The binder covers a stretch of strands on its target, a restriction endonuclease from Bacillota, along with the loops and helix ends that border them. It is a 63-residue minibinder with two helices and a short strand near its N-terminus.

Target sequence: MFIPVIDTVLEMNPTEFEKYALQILQNHIKGLNNVKFIHNKVVEAYDGNYQLDGYIEFEVMGVLYKTIVECKHYKYPISREIVQKVYDNLRAIGAQKGIVVSTSNFQSGAIDYAKAHGIALIQMTETEEIFYTRCHYSVVVNHPYVPRNGGEPYIGVMIGRGKDGVGVTCSYLSTLSDALEKFLLPSE

Starting binder: GPTMDYPKDEKEARAFHKEMLAGVRADMKELGSSEEQIAAAHKFLDPVFENVLKILREDAAKQ

In silico complex, binder last:
């Protein structure tokens, strides 16, 4: 019998984290049809090539929507400068929205900037308490756990500001939540 | 999930934290999560909440 090891996100290398993050995002978008999720997308723009950690594309009412994903497997708080780079990439490739997925928390300047520029900030935690016994798997990125309701209880929080720029919004992500779908869709 | 929209100051943040933990527990139970998984999620949310408090304190200091 095989005893799986579930490593924390801290133990993932950056590429493993990128793939894990995209899989989590994909699992939390059920109301959108024909959504493309692309890891390591290269986009040619006027001023050069851009390599994106993740890229999400879908159509609504004949309009193509593009969202870029930046993944930070990083121990330091995410600064405004990191989000600024994401916005610059977003503008260069003609995307409408961005997502930053981080293993660490976000500084207030990053949150303010993201709110102003259509960028969602998602923190995925390191869970130090989930150490399965030693086994033959070293990394369990797509753990074959099937909850009773068919969803995977992933641990992630989308962080932001209120509509008036005051306060701090927190929306935990589960397969019962539509927070990510609402973010991806155009505003009325 | 929590019923409070979002906290705007430290008092609201403490109330929001309690509501968030309870909401996460309820949702995870509906999804069939174990008590160990719920405890892990709550431990994840504690440092997230500490950062929320930090940001709200910074906001108040700018007043």
């Amino acid at each position: 019998m095989f005893i799986p090891v579930i490593d924390t996100v801290l133990e993932m290398n950056p590429t493993e984290f990128e793939k894990y993050a995209l899989q989590i995002l994909q699992n939390h978008i059920k109301g959108l049809n024909n959504v493309k999720f692309i890891h390591n997308k290269v986009v040619e723009a006027y001023d050069g090539n851009y390599q994106l950690d993740g890229y999400i594309e879908f159509e609504v009412m004949g309009v193509l929507y593009k969202t870029i994903v930046e993944c930070k497997h990083y121990k330091y708080p995410i600064s405004r400068e990191i989000v600024q780079k994401v916005y610059d990439n977003l503008r260069a490739i003609g995307a409408q929205k961005g997502i930053v997925v981080s293993t660490s928390n976000f500084q207030s300047g990053a949150i303010d900037y993201a709110k102003a520029h259509g960028i969602a900030l998602i923190q995925m935690t390191e869970t130090e308490e989930i150490f399965y016994t030693r086994c033959h798997y070293s990394v369990v990125v797509n753990h074959p756990y099937v909850p009773r309701n068919g969803g995977e209880p992933y641990i992630g929080v989308m962080i932001g500001r209120g509509k008036d720029g005051v306060g701090v919004t927190c929306s935990y992500l589960s397969t019962l939540s539509d927070a990510l779908e609402k973010f991806l869709l155009p505003s009325e | 999930g929590p019923t409070m929209d979002y906290p705007k100051d430290e008092k609201e943040a403490r109330a929001f934290h309690k509501e968030m933990l309870a909401g996460v527990r309820a949702d995870m139970k509906e999804l069939g999560s174990s008590e160990e998984q719920i405890a892990a999620a709550h431990k994840f949310l504690d440092p997230v909440f500490e950062n929320v408090l930090k940001i709200l304190r910074e906001d108040a200091a700018k007043q």

All structures and binding effects described here come from computer prediction, not from laboratory measurement. Each step makes one or two replacements in the current lead, the best binder so far, and is compared with it.

Step 1. If Phe44Arg were made, would binding to the target suffer?

Result: Yes, binding is predicted to suffer. Phe44, on the binder's second helix, lies against target Gln123, Met124, Thr125, Ile155, Gly156 and Val157. Arginine keeps only Thr125 of these, touches target Glu126 and forms a salt bridge with target Glu152. The new charge pair apparently cannot repay the loss of a well-seated ring, and the starting design remains the lead.

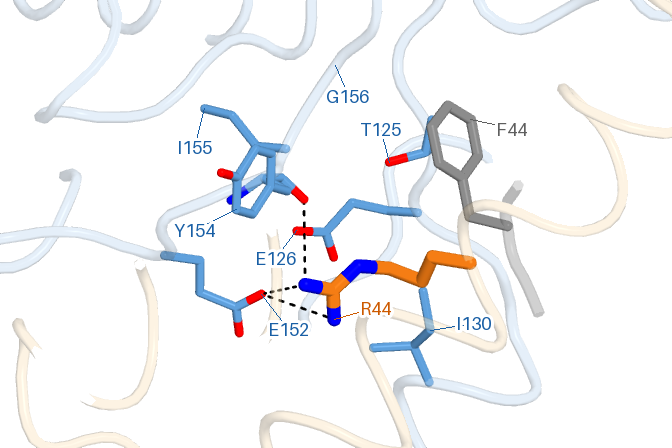
Phe44Arg near target Thr125, Glu126, Glu152 and Ile155, with the old side chain gray, the new one orange and target residues blue. Each close-up shows one of several predicted models, with close polar atoms joined by dashes; the text counts only contacts that most of the models share.

Step 2. Does the Phe44Tyr variant hold on to the target more tightly?

Result: Seemingly not; its modelled grip loosens. Tyrosine leaves most of phenylalanine's partners and rests on target Thr125, Glu126 and Thr127. Binder Ala40 gains contact with target Thr127, while binder Met20 loses target Cys170. The site probably has little room for an added polar hydroxyl, so even a close relative fits poorly. Phe44 stays.

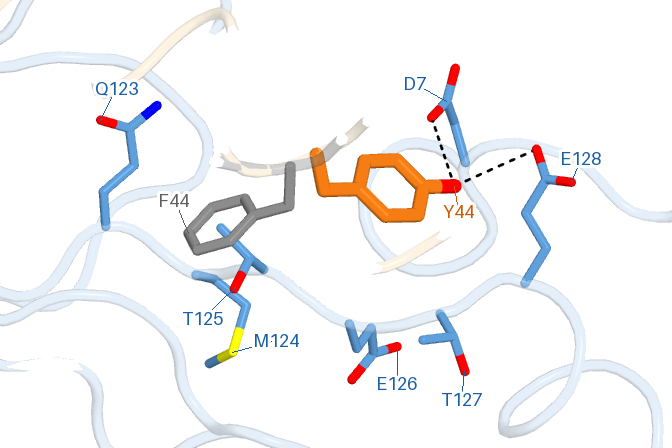
Phe44Tyr beside target Gln123, Met124, Thr125, Glu126 and Thr127.

Step 3. Is the Val48Ala variant likely to gain or lose affinity for the target?

Result: It is predicted to lose a great deal. Val48, one turn along from Phe44, only grazes target Gln123, Val157 and Ile159, yet the alanine variant has no reliable placement on the target. Such light contacts do not explain so large a loss, though valine may fill space that supports the neighboring packing. Val48 stays.

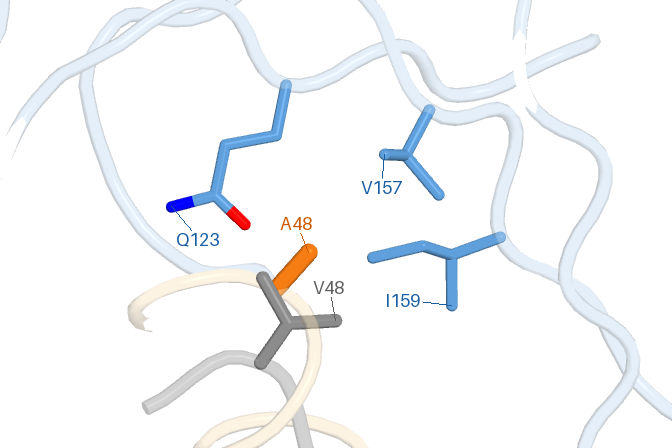
Val48Ala with target Gln123, Val157 and Ile159.

Step 4. If Asn51Gln and Asp59Asn were made together, would binding suffer?

Result: Yes, predicted binding falls sharply, and no dependable binding arrangement emerges. In the lead's second helix, Asn51 touches target Asn105 and hydrogen-bonds to the backbone of target Phe106, while Asp59 forms a salt bridge with target Arg161. Glutamine may be too long for the first interaction, and asparagine lacks the charge for the second. Either could be responsible, and neither is kept.

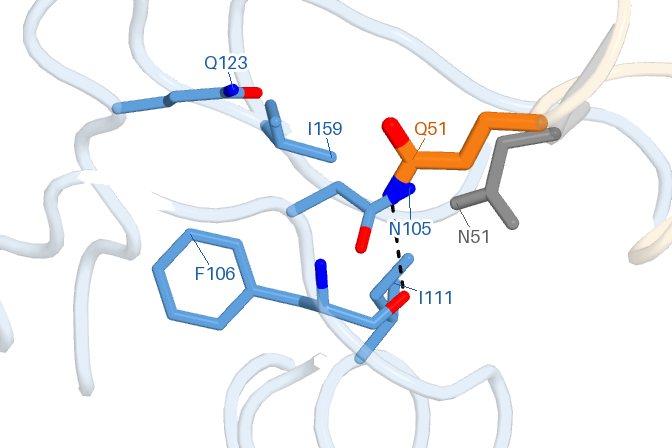
Asn51Gln near target Asn105, Phe106 and Ile111.

Step 5. Does the variant with Tyr6Ile and Leu31Gln hold on more tightly?

Result: Seemingly not; its computed grip is far looser, and its position on the target is uncertain. Tyr6, in the binder's strand, rests on target Gly162, Gly167 and Thr169. Leu31, in the first helix, meets target Leu176. Losing a broad ring and making a nonpolar contact polar could both hurt, but their effects cannot be separated. The lead is unchanged.

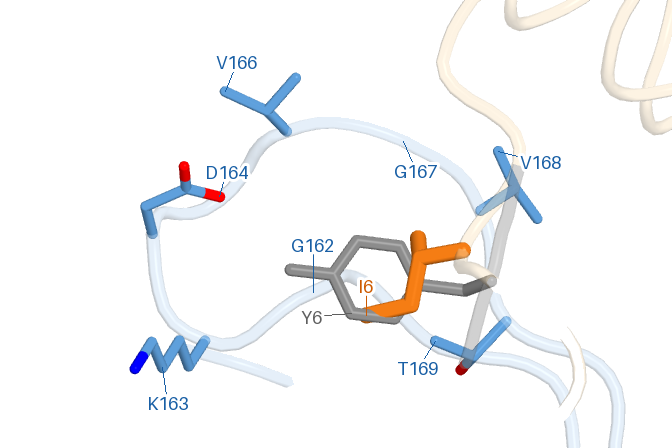
Tyr6Ile beside target Gly162, Gly167, Val168 and Thr169.

Step 6. Is the variant with Ile55Val and Glu58Gln likely to gain or lose affinity?

Result: It is expected to lose affinity. Both second-helix positions keep their partners: valine still touches target Ser108 and Val168, and glutamine still hydrogen-bonds to Ser108. However, the binder shifts. Its Asp27 loses a hydrogen bond to target Tyr172 and its Phe44 loses target Gly156, although its Leu31 gains a backbone hydrogen bond with target Gly151. Conservative replacements can evidently unsettle distant contacts, and this pair is dropped.

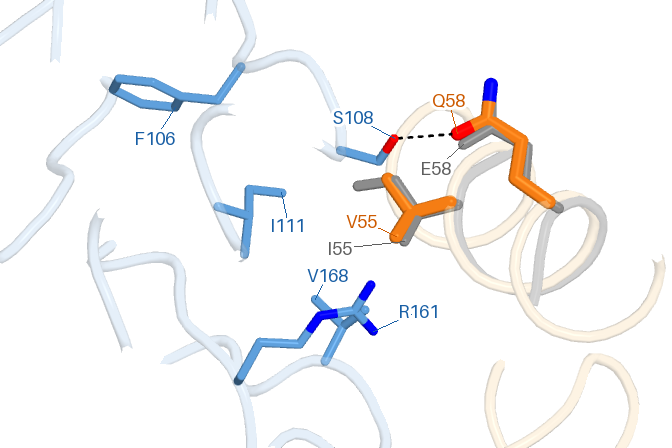
Ile55Val and Glu58Gln near target Ser108, Ile111 and Val168.

Step 7. If Asp59Lys were made, would binding suffer?

Result: Yes, severely, according to the prediction, which finds no trustworthy fit. Lysine puts a positive charge where aspartate paired with target Arg161, plausibly turning attraction into repulsion. This agrees with step 4, where the charge was also lost, and Asp59 stays.

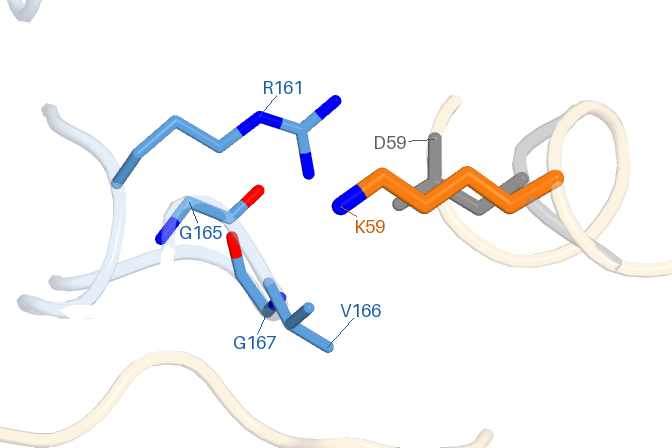
Asp59Lys near target Arg161, Val166 and Gly167, with the variant laid onto the earlier design's pose.

Step 8. Does the Glu30Leu variant hold on more tightly?

Result: Seemingly yes; its predicted grip tightens. Glu30, on the first helix, lies against target Leu176. Leucine makes no consistent target contact in this model, while binder Ala40 picks up target Thr127. Removing a charge beside a nonpolar side chain may help, but the contacts offer no clear explanation. This variant becomes the current lead.

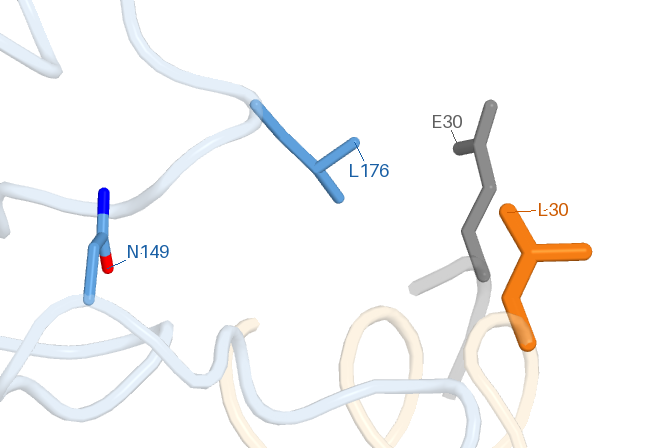
Glu30Leu with target Asn149 and Leu176.

Step 9. Is the variant with Leu31Ile and Glu58Leu likely to gain or lose affinity?

Result: A large loss is predicted, with no convincing placement of the binder. Isoleucine changes the shape of the side chain that meets target Leu176, and leucine cannot make Glu58's hydrogen bond to target Ser108. Which matters more is unresolved, and both are discarded.

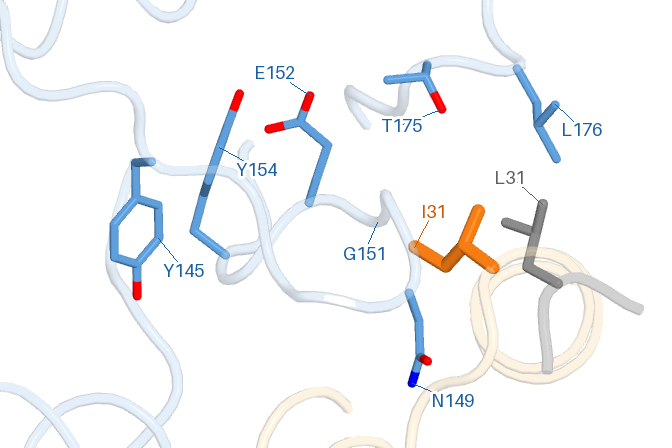
Leu31Ile among target Gly151, Glu152, Tyr154 and Leu176.

Step 10. If Lys8Arg were made, would binding suffer?

Result: No, it is predicted to hold about steady. In the loop after the binder's strand, lysine and arginine both rest on target Val166. Their long aliphatic stems probably serve equally well. With no clear gain, the lead keeps Lys8.

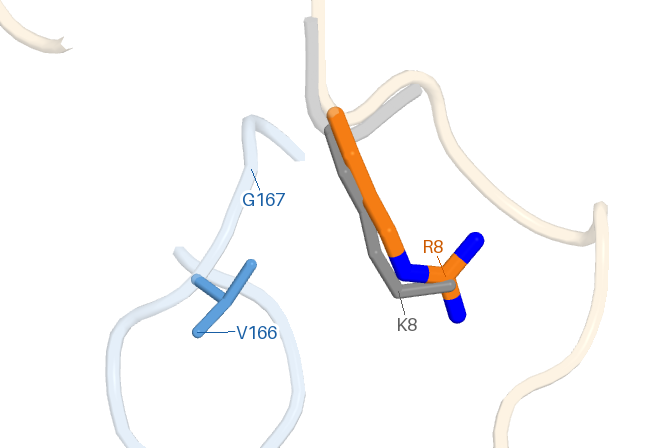
Lys8Arg beside target Val166 and Gly167.

Step 11. Does the Gln37Asn variant hold on more tightly?

Result: Seemingly not; the modelled grip weakens. In the current lead, Gln37, early in the second helix, touches and hydrogen-bonds to target His143. Asparagine loses both interactions and just brushes target Ile130. It has the same amide group but is one carbon shorter, which suggests that reach matters here. Gln37 stays.

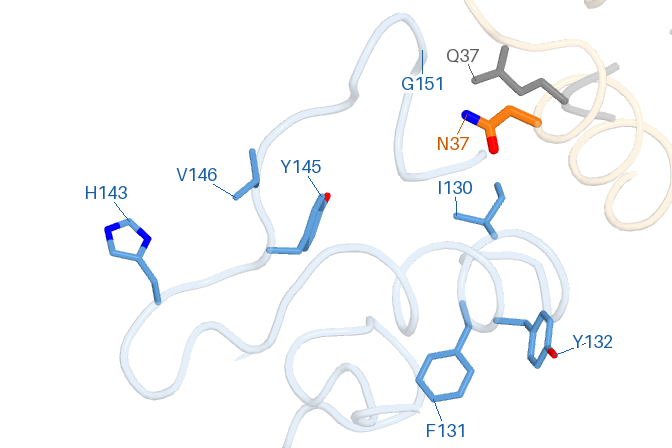
Gln37Asn near target Ile130, His143 and Tyr145.

Step 12. Is the Met28Gln variant likely to gain or lose affinity?

Result: It is expected to gain affinity. Met28, on the first helix, lies against target Tyr154, whereas glutamine hydrogen-bonds to target Tyr172. An amide of similar length seems to suit this spot, where tyrosine hydroxyls offer polar partners. Gln28 joins Leu30 in the lead.

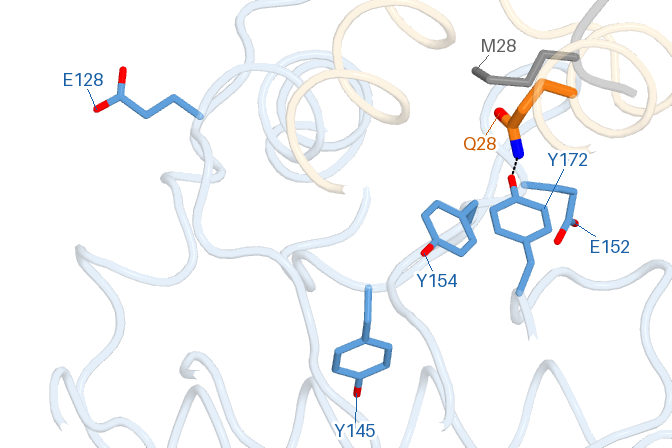
Met28Gln with target Glu152, Tyr154 and Tyr172.

Step 13. If Val52Ala were made, would binding suffer?

Result: No, predicted binding actually improves. Alanine keeps this second-helix position's contact with target Val168, and the larger changes occur at the binder's N-terminus. Pro2 now lies against target Tyr172 and forms a backbone hydrogen bond with it, and Thr3 hydrogen-bonds to target Ser171. Binder Tyr6 gives up target Gly162, Gly167 and Thr169. The smaller side chain may leave room for the binder's strand to settle differently along the target's. Ala52 is carried forward.

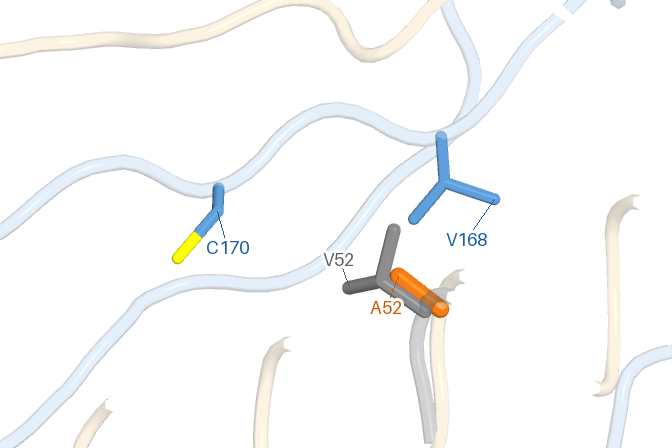
Val52Ala beside target Val168 and Cys170.

Step 14. Does the variant with Val24Met and Leu31Glu hold on more tightly?

Result: Seemingly not; its predicted grip is much weaker. On the first helix, position 24 trades target Tyr172 for Tyr154, and position 31 leaves target Leu176 and scarcely reaches Gly151. Binder Met20 also loses target Cys170 and Tyr172, and binder Asp27 loses its hydrogen bond to target Ser174. Extra bulk, a charge at a nonpolar contact, or both may dislodge the helix. Neither replacement is kept.

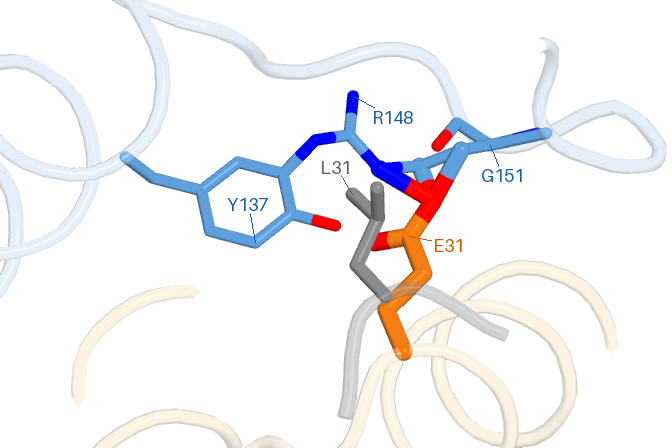
Leu31Glu near target Tyr137, Arg148 and Gly151, with the old binder laid onto the new pose.

Step 15. Is the variant with Phe16Thr and Pro47Gly likely to gain or lose affinity?

Result: The prediction is a gain. Neither position, in the first and second helix respectively, touches the target consistently in the current lead or the variant. Elsewhere, binder Gly1 gains a hydrogen bond from its backbone to target Ser174, binder Asp5 exchanges packing for a hydrogen bond with target Thr169, and binder Tyr6 meets target Val168. Binder Phe44 loses target Tyr154, and binder Asn51 loses a hydrogen bond to target Asn105. The benefit seems indirect and cannot be assigned to either replacement. Both are kept.

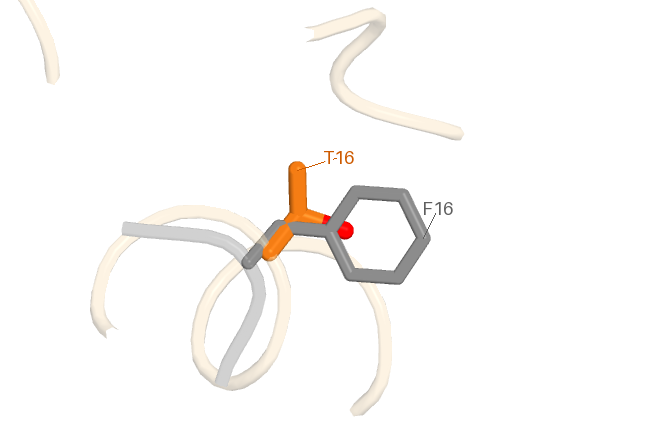
Phe16Thr, with no target residue close enough to be drawn.

The best design overall carries Phe16Thr, Met28Gln, Glu30Leu, Pro47Gly and Val52Ala. It is predicted to bind far better than the start, and its interface is modelled with confidence. In this complex, binder Leu30 does rest on target Leu176, and binder Gln28 lies against target Tyr172 while hydrogen-bonding to target Glu152.

Final binder: GPTMDYPKDEKEARATHKEMLAGVRADQKLLGSSEEQIAAAHKFLDGVFENALKILREDAAKQ

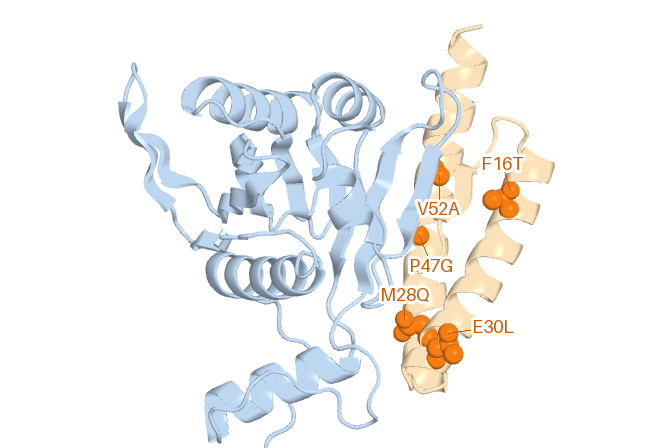
The whole final complex, with the target pale blue, the binder pale orange and side chains that differ from the start as orange spheres.

What does this target want from a binder? The predictions favor a second helix with phenylalanine at 44, seated between target residues 123–125 and 155–157, valine at 48 over target Val157, and a small alanine at 52 against target Val168. They also favor a long amide at 37 and a negative charge at 59 facing target Arg161. Binder Asn51, Ile55 and Glu58 anchor the region around target Phe106 and Ser108, though they were changed only in paired replacements.

On the first helix, the favored design places nonpolar Met20 and Val24 against target Tyr172, glutamine at 28, and leucines at 30 and 31 against target Leu176. Its N-terminal strand pairs through the backbone with target Val168, Cys170 and Tyr172.

The predictions argue against arginine or tyrosine at 44, shorter side chains at 37 or 48, and a positive charge at 59. Replacing Leu31 also calls for caution: every such variant fares far worse in prediction, although each carries a second replacement.